The starting design is a nanobody (VHH) that sits across the N-terminal residues and C-terminal strands of its target, the plasmid maintenance system killer protein from Pseudomonadota. All structures and changes in binding described here are computed, and none is measured.

Target sequence: MIISFRHAGLQAFFETGSKARIRPDHAARLRRILGVLDGASSIEQVRIPGYDLHKLGGNLAEFWSVKVNGNWRVIFRFDAGEVELVDYLDYH

Starting design: QLQLVESGGGLVQAGGSMRLSCAASGSISSDSMGWHRQAPGKQRELVAAIFGSLTRYDDSVKGRFTISRDNTKNTVYLQMNSLKVEDTAVYYCARYVYSGYDYKKYWGQGTQVTVSS

Computed backbone of the complex, before any changes:
Amino acid sequence: MIISFRHAGLQAFFETGSKARIRPDHAARLRRILGVLDGASSIEQVRIPGYDLHKLGGNLAEFWSVKVNGNWRVIFRFDAGEVELVDYLDYH
Amino acid sequence: QLQLVESGGGLVQAGGSMRLSCAASGSISSDSMGWHRQAPGKQRELVAAIFGSLTRYDDSVKGRFTISRDNTKNTVYLQMNSLKVEDTAVYYCARYVYSGYDYKKYWGQGTQVTVSS
């Protein structure tokens, strides 16, 4: 269950479908990723082919990364079925 | 210290209604807020959450429970309708405070809800 976003444009896309603050060519992929995250009760439900799911380290302990397209990622905190601080960024 | 105080719990017959309140000691307008419950012998589980313009519900309470927020009173409500014996639990208010990628979760002390047949 998604309960917070760090990225306001992605939040607006999730809430209303507005593409104004995301890349429009990512919209279908982001919709699928957000749907999977919102329905996940365990992190293993996000381990989908092509998502390149992996855990982050350091100051982002308990954060995970999934691939959008190219270098773009969705990152999020996962704890006991709660999905928090969902962010959307160009990852190097 | 930020404080959360729940109220409105008690004894109610199955099929009845009850409204829980959670008063915060400070502004909650920019926060995610939630209601959790813990039944005897079970883990604490998220029941409902509110953030931005969205509300979220566990499948077991959809259509029966409604979360709402009054930012002028710094209060979150849980309206519980069509109560079942299975809804018997201690209900906790939760506040999620975020800064960058840091987070803090604040809990109230809980309010008992008992649904009798």

Residues are numbered sequentially along each chain, without an antibody scheme. The binder's S32, A49, F51 and Y96 gather around I3 in the target's N-terminal loop. CDR2 also reaches the target's helical residues F14, E15 and D38. CDR3 lies over strands carrying target R77, E82 and E84, and sets its Y101 against target L60, F63 and I75. Each variant is compared with its parent, the best design up to that point.

The first variant combines S53D and Y98F. The backbone of S53 hydrogen-bonds to target E15, while Y98 hydrogen-bonds to target S4 and E84 and rests against L85. Predicted affinity is far lower, and both edits are dropped. The variant cannot be placed reliably on the target. Losing the tyrosine hydroxyl and bringing an acid near E15 are both plausible causes.

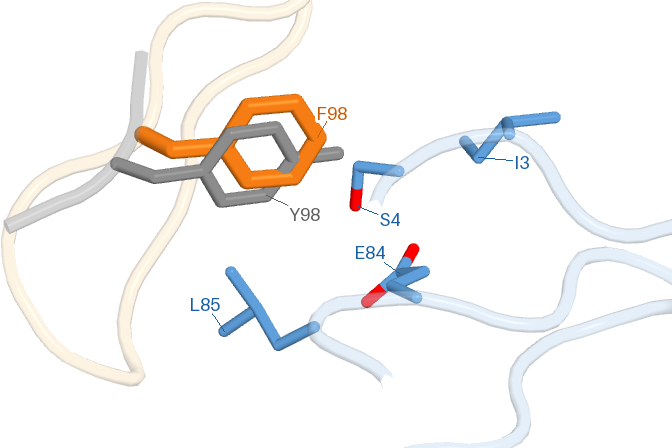
Y98F, with the old side chain in gray, the new one in orange, and target I3, S4, E84 and L85 in blue. Throughout, dashed lines are the polar contacts of just the one model drawn; the discussion ignores those that don't recur across predictions.

The next pairs L54S with Y103V. L54 lies against target F14 and E15, and Y103 leans on target R77 and hydrogen-bonds to it. This variant outperforms the start in silico and becomes the parent. S54 trades the F14 contact for a hydrogen bond to E15, and V103 stays against R77 without the bond. Binder H36 gains a hydrogen bond to target E82, and binder K105 a salt bridge to target E84. Smaller side chains may let the surfaces settle together, though this variant cannot credit either edit alone.

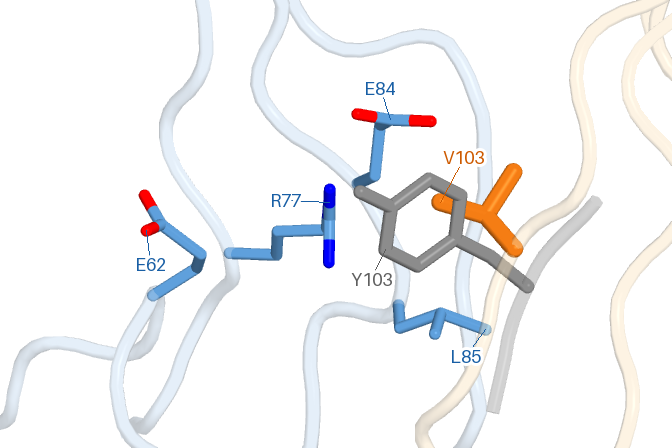
Y103V beside target E62, R77, E84 and L85.

S32E changes a CDR1 serine that hydrogen-bonds to the backbone of target I3. The edit is predicted to diminish binding sharply, so the serine stays. No dependable model of the complex emerges. A bond to the target's main chain implies a close approach, which probably leaves little room for a long side chain or for the water its charge needs.

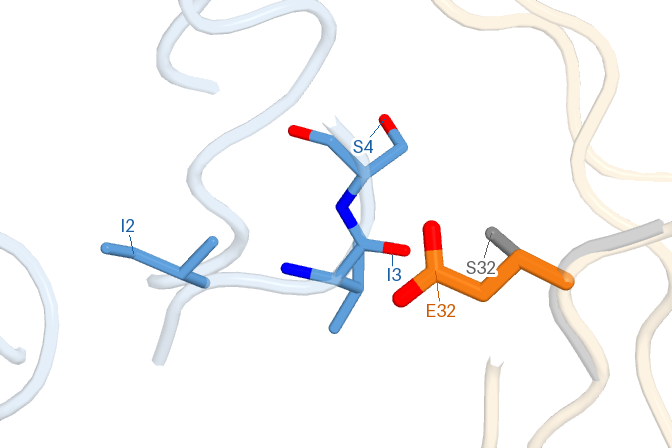
S32E laid onto the parent's pose, near target I2, I3 and S4.

Y96R replaces a CDR3 tyrosine that touches target I3 and E82 and hydrogen-bonds to the latter. Predicted affinity is higher, and the edit is carried forward. R96 keeps the I3 contact and forms salt bridges with both E82 and E84, while binder F51 picks up a contact with target Q11. Arginine seems to suit this spot because its aliphatic stem can lie along the isoleucine while its charged tip meets the two acids.

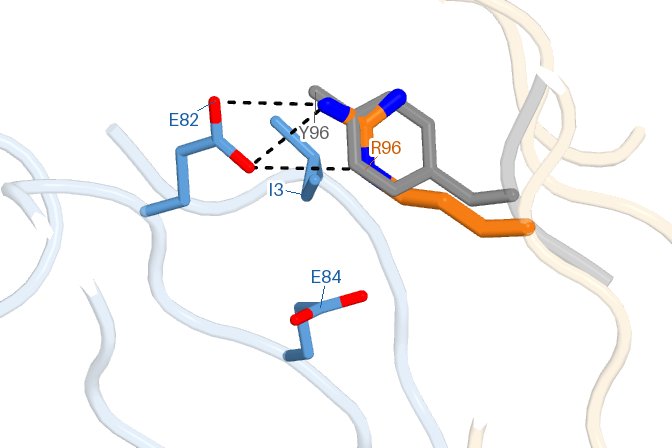
Y96R with target I3, E82 and E84.

A49I and Y101R come together. A49 touches target I3, and Y101 lies among target R6, L60, F63, I75 and D87, with a hydrogen bond to D87. The variant is predicted to bind far worse, leaving the parent unchanged. I49 still meets I3. R101 retains L60 and F63 and makes a backbone hydrogen bond to target R77, but it loses I75 and D87 and brings a positive charge close to R6. Elsewhere, binder R96 loses its bridge to target E84, and binder V103 comes away from R77. Repulsion and the missing ring are likely causes, although crowding at position 49 may contribute.

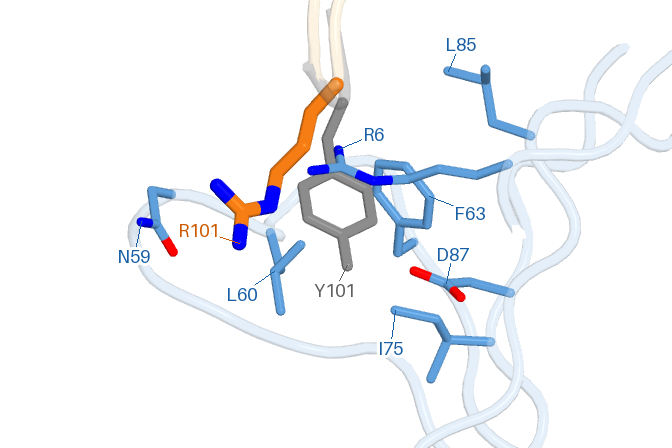
Y101R among target R6, L60, F63, I75 and D87.

F51Y and D58L both fall in CDR2. F51 rests on target I3, S4, F5 and Q11, whereas D58 only grazes target M1. The pair underperforms the parent in silico and is set aside. Y51 gains a hydrogen bond to the backbone of F5 and stays against S4 and Q11, but no longer packs against I3 or F5. L58 remains at the fringe by M1. The new bond may not repay the cost of burying a hydroxyl, and the leucine adds little contact in return for the charge it removes.

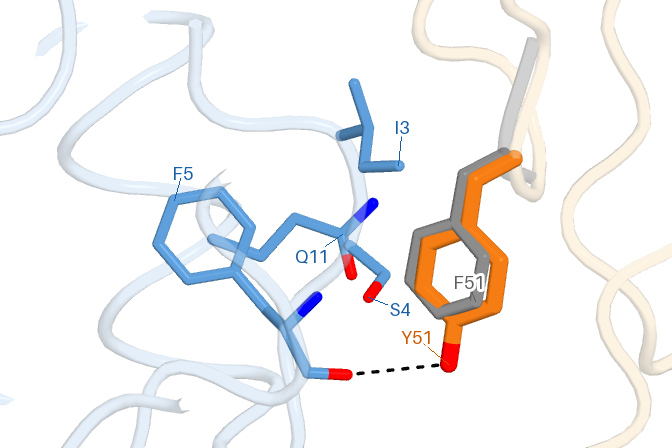
F51Y against target I3, S4, F5 and Q11.

Another variant joins S53P to V103L. In this parent S53 makes only light contact with target E15, and V103 sits against target R77. Predicted affinity is lower, and neither edit is kept. P53 brushes target Q11 and E15, and L103 still meets R77. The losses lie elsewhere: binder S32 gives up its bond to the backbone of target I3, and binder Y98 its packing against target E84. A stiffer CDR2 or a larger residue at 103 could have shifted the binder.

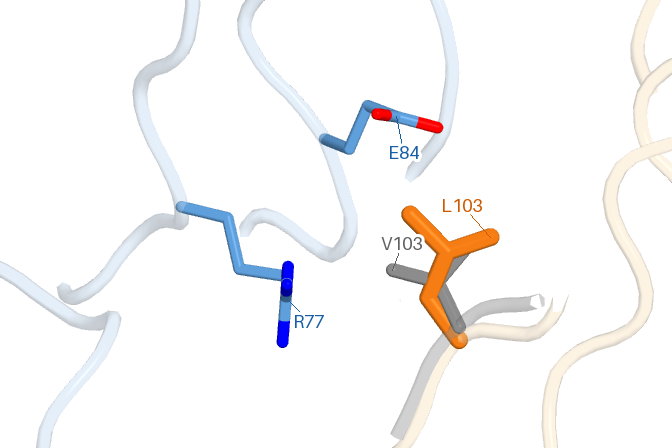
V103L next to target R77 and E84.

F51Y appears again, now with V103H. The parent's F51 covers target I3, S4, F5 and Q11, and its V103 touches target R77. This combination is predicted to bind worse and is dropped. Y51 keeps all those contacts and adds the bond to the F5 backbone, while H103 hydrogen-bonds to target R77 and E84. The contacts do not explain the decline. One possibility is that the new polar groups give up more in leaving water than they recover at the interface.

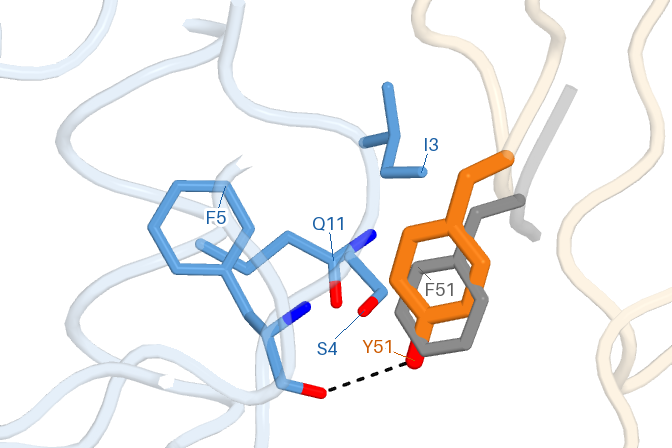
F51Y, in the variant that also carries V103H, with target I3, S4, F5 and Q11.

R56Y and Y101W alter CDR2 and CDR3 at once. R56 lies against target M1 and F14 and forms a salt bridge with D38. Y101 occupies the patch around target F63 and hydrogen-bonds to D87. The variant underperforms by a wide margin in silico, so the parent stands. Y56 keeps only M1, and W101 touches the same residues as the tyrosine but lacks the bond to D87. Binder F51 also loses target Q11. Each edit removes a polar link to a target aspartate, which aromatic bulk apparently does not replace, though their shares cannot be separated.

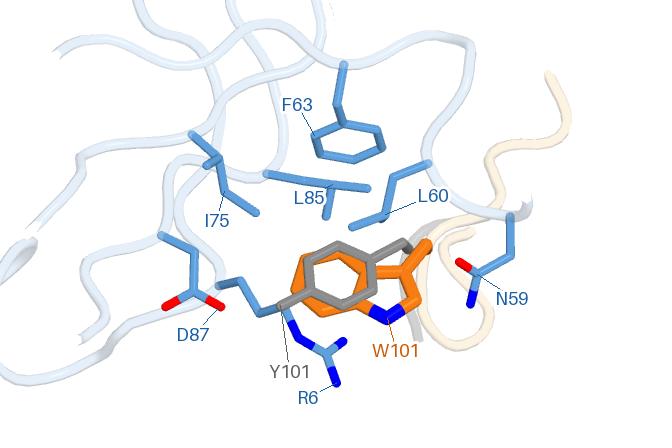
Y101W surrounded by target R6, L60, F63, I75 and D87.

G100P and K105E are both in CDR3. G100 lightly touches target R6 and L85, and K105 forms a salt bridge with target E82. Predicted affinity is much lower, and the edits are discarded. The variant has no trustworthy placement from which to read contacts. Proline could distort the loop just before Y101, and glutamate would face an acid where lysine had complemented it.

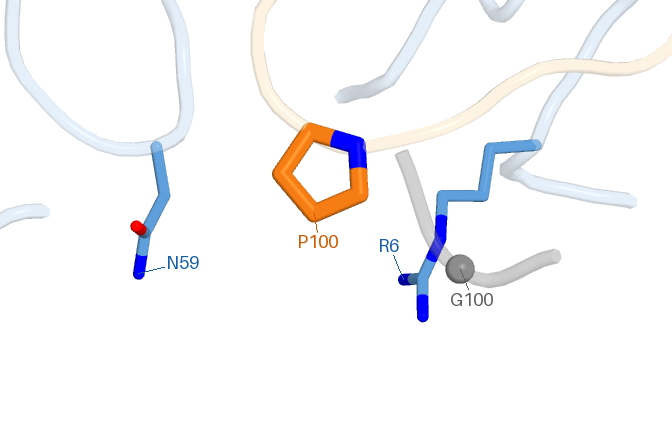
G100P laid onto the parent's pose, near target R6 and N59.

S32T is paired with T55E. S32 hydrogen-bonds to the backbone of target I3, while T55, in CDR2, has no consistent contact with the target. Together they are predicted to boost binding, and both pass into the new parent. T32 preserves the hydrogen bond and now also packs against I3. E55 finds no steady partner on the target either. Threonine's extra methyl group offers the more direct explanation, but an indirect effect of E55 cannot be excluded.

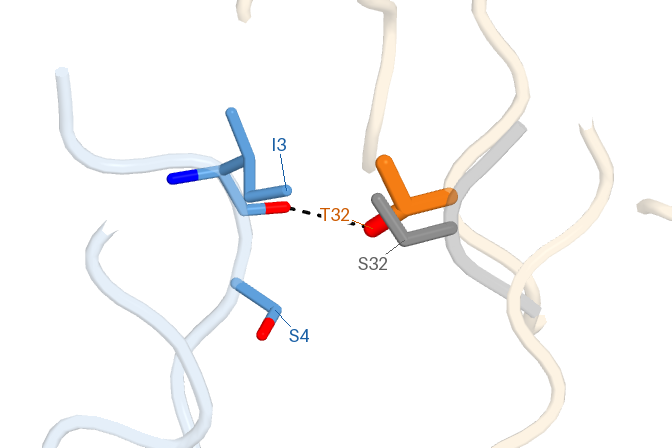
S32T beside target I3 and S4.

D102S changes a CDR3 aspartate that just reaches target L85. Predicted affinity is essentially unchanged, and the parent keeps D102. The serine makes the same glancing contact, which suggests that neither side chain contributes much to the interface.

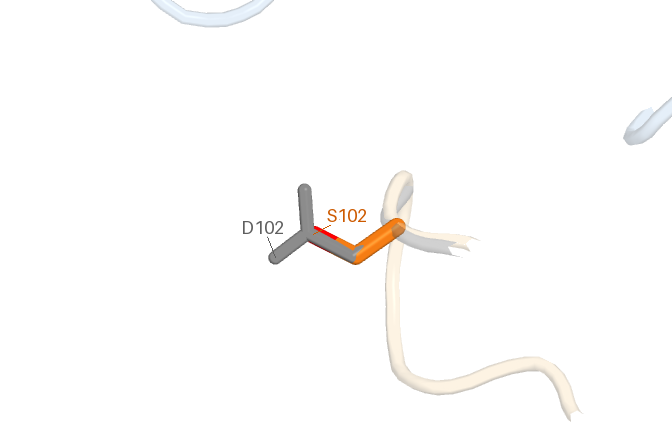
D102S, with no target residue close enough to be drawn.

F51V and G52Y alter neighbors in CDR2. F51 now spans target I2, I3, S4, F5 and Q11, and G52 skims target Q11 and E15. The variant is predicted to bind much worse and goes no further. V51 hardly reaches I3, and Y52 makes no lasting contact. Binder T32 and A49 both lose their hold on I3, although binder K105 gains a salt bridge to target E84. Removing the phenyl ring probably loosens the whole cluster around the target's N-terminus, and replacing the glycine may also reshape the loop.

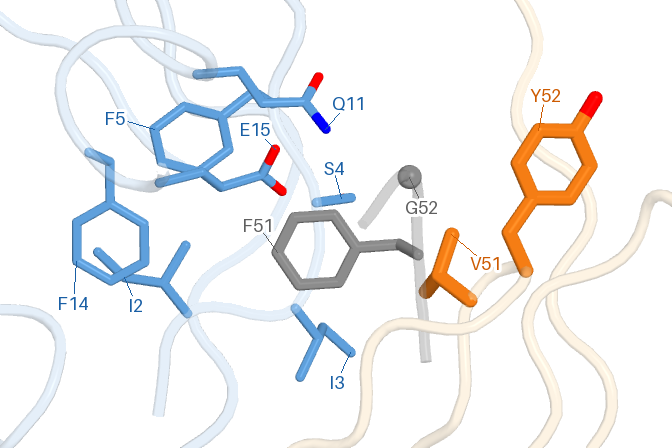
F51V and G52Y with target I2, I3, S4, F5, Q11, F14 and E15.

G52L comes with V103L. G52 sits at the edge of target Q11 and E15, and V103 rests on target R77. Predicted affinity is far lower, and both edits are rejected. L52 only grazes Q11, L103 stays on R77, and binder F51 loses target I2. These modest changes do not fully account for so large a drop. Both variants that replace G52 fare badly, hinting that the loop needs glycine's small size or flexibility, but each carries a second edit.

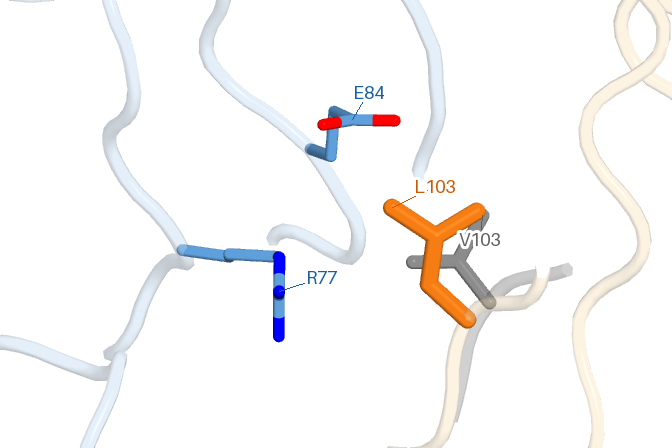
V103L, in the variant that also carries G52L, with target R77 and E84.

S53G removes the side chain of a serine that, in this parent, hydrogen-bonds to target E15 through both its backbone and its hydroxyl. The variant performs about level with the parent in silico, and S53 is retained. G53 keeps the backbone bond, so the hydroxyl appears dispensable. This also offers a reading of the earlier S53P variant, since proline has no backbone amide hydrogen to donate.

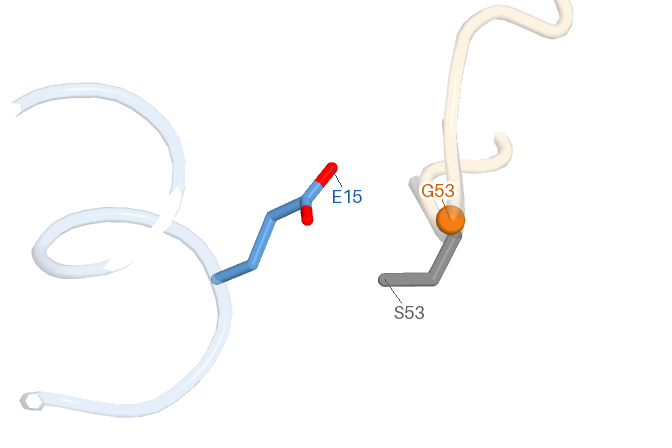
S53G next to target E15.

V103Y puts the starting tyrosine back in place of the valine that lies against target R77. The edit is predicted to diminish binding, and valine stays. Y103 touches target R77 and E84, but without the hydrogen bond it made in the starting design. As a single edit, it shows that valine is favored over tyrosine in this background. The leucine and histidine variants also fell behind, consistent with a site that suits a compact side chain, although they carried other edits.

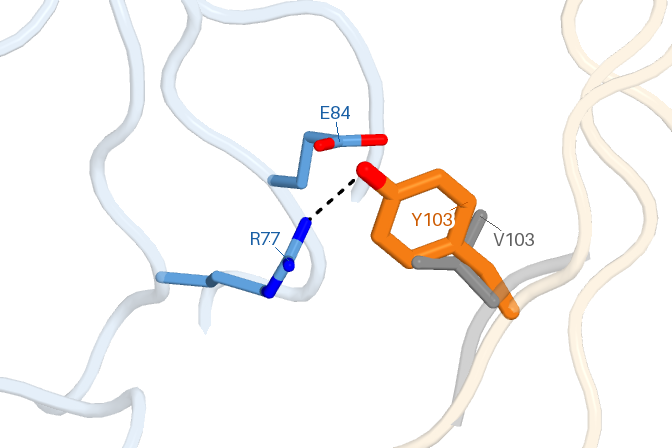
V103Y against target R77 and E84.

The best design overall carries S32T, L54S, T55E, Y96R and Y103V. It is predicted to bind far better than the start, and its interface is modelled with confidence.

Final design: QLQLVESGGGLVQAGGSMRLSCAASGSISSDTMGWHRQAPGKQRELVAAIFGSSERYDDSVKGRFTISRDNTKNTVYLQMNSLKVEDTAVYYCARRVYSGYDVKKYWGQGTQVTVSS

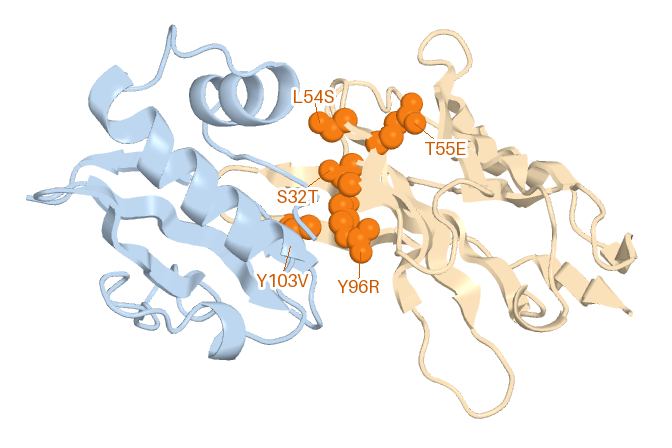
The whole final complex, with the target in pale blue, the binder in pale orange and the side chains that differ from the start as orange spheres.

The predictions favor a binder that closes around the target's N-terminal loop, especially I3. That means phenylalanine at 51, alanine at 49, and a small hydroxyl-bearing residue at 32, where threonine both bonds to the backbone and packs against I3. The target's E82 and E84 are best met by positive charge and hydrogen-bond donors: arginine at 96 has the clearest support, with binder Y98 and H36 alongside. Tyrosine at 101 supplies a ring for target L60, F63 and I75 and a hydroxyl for D87, and a compact valine at 103 suits target R77. In CDR2, the favored design bonds to target E15 through S54 and the backbone of position 53, and bridges to target D38 through R56.

The predictions tolerate glycine at 53 and serine at 102, and they disfavor glutamate at 32 and tyrosine at 103. Variants with paired edits argue, less directly, against replacing binder F51, G52, R56 or Y101, removing the Y98 hydroxyl, or putting proline at 53 or 100. They also weigh against like charges facing each other, whether an acid near target E15 or E82 or a base near target R6. Extra bulk or an extra hydrogen bond is not enough by itself to raise predicted affinity for this target.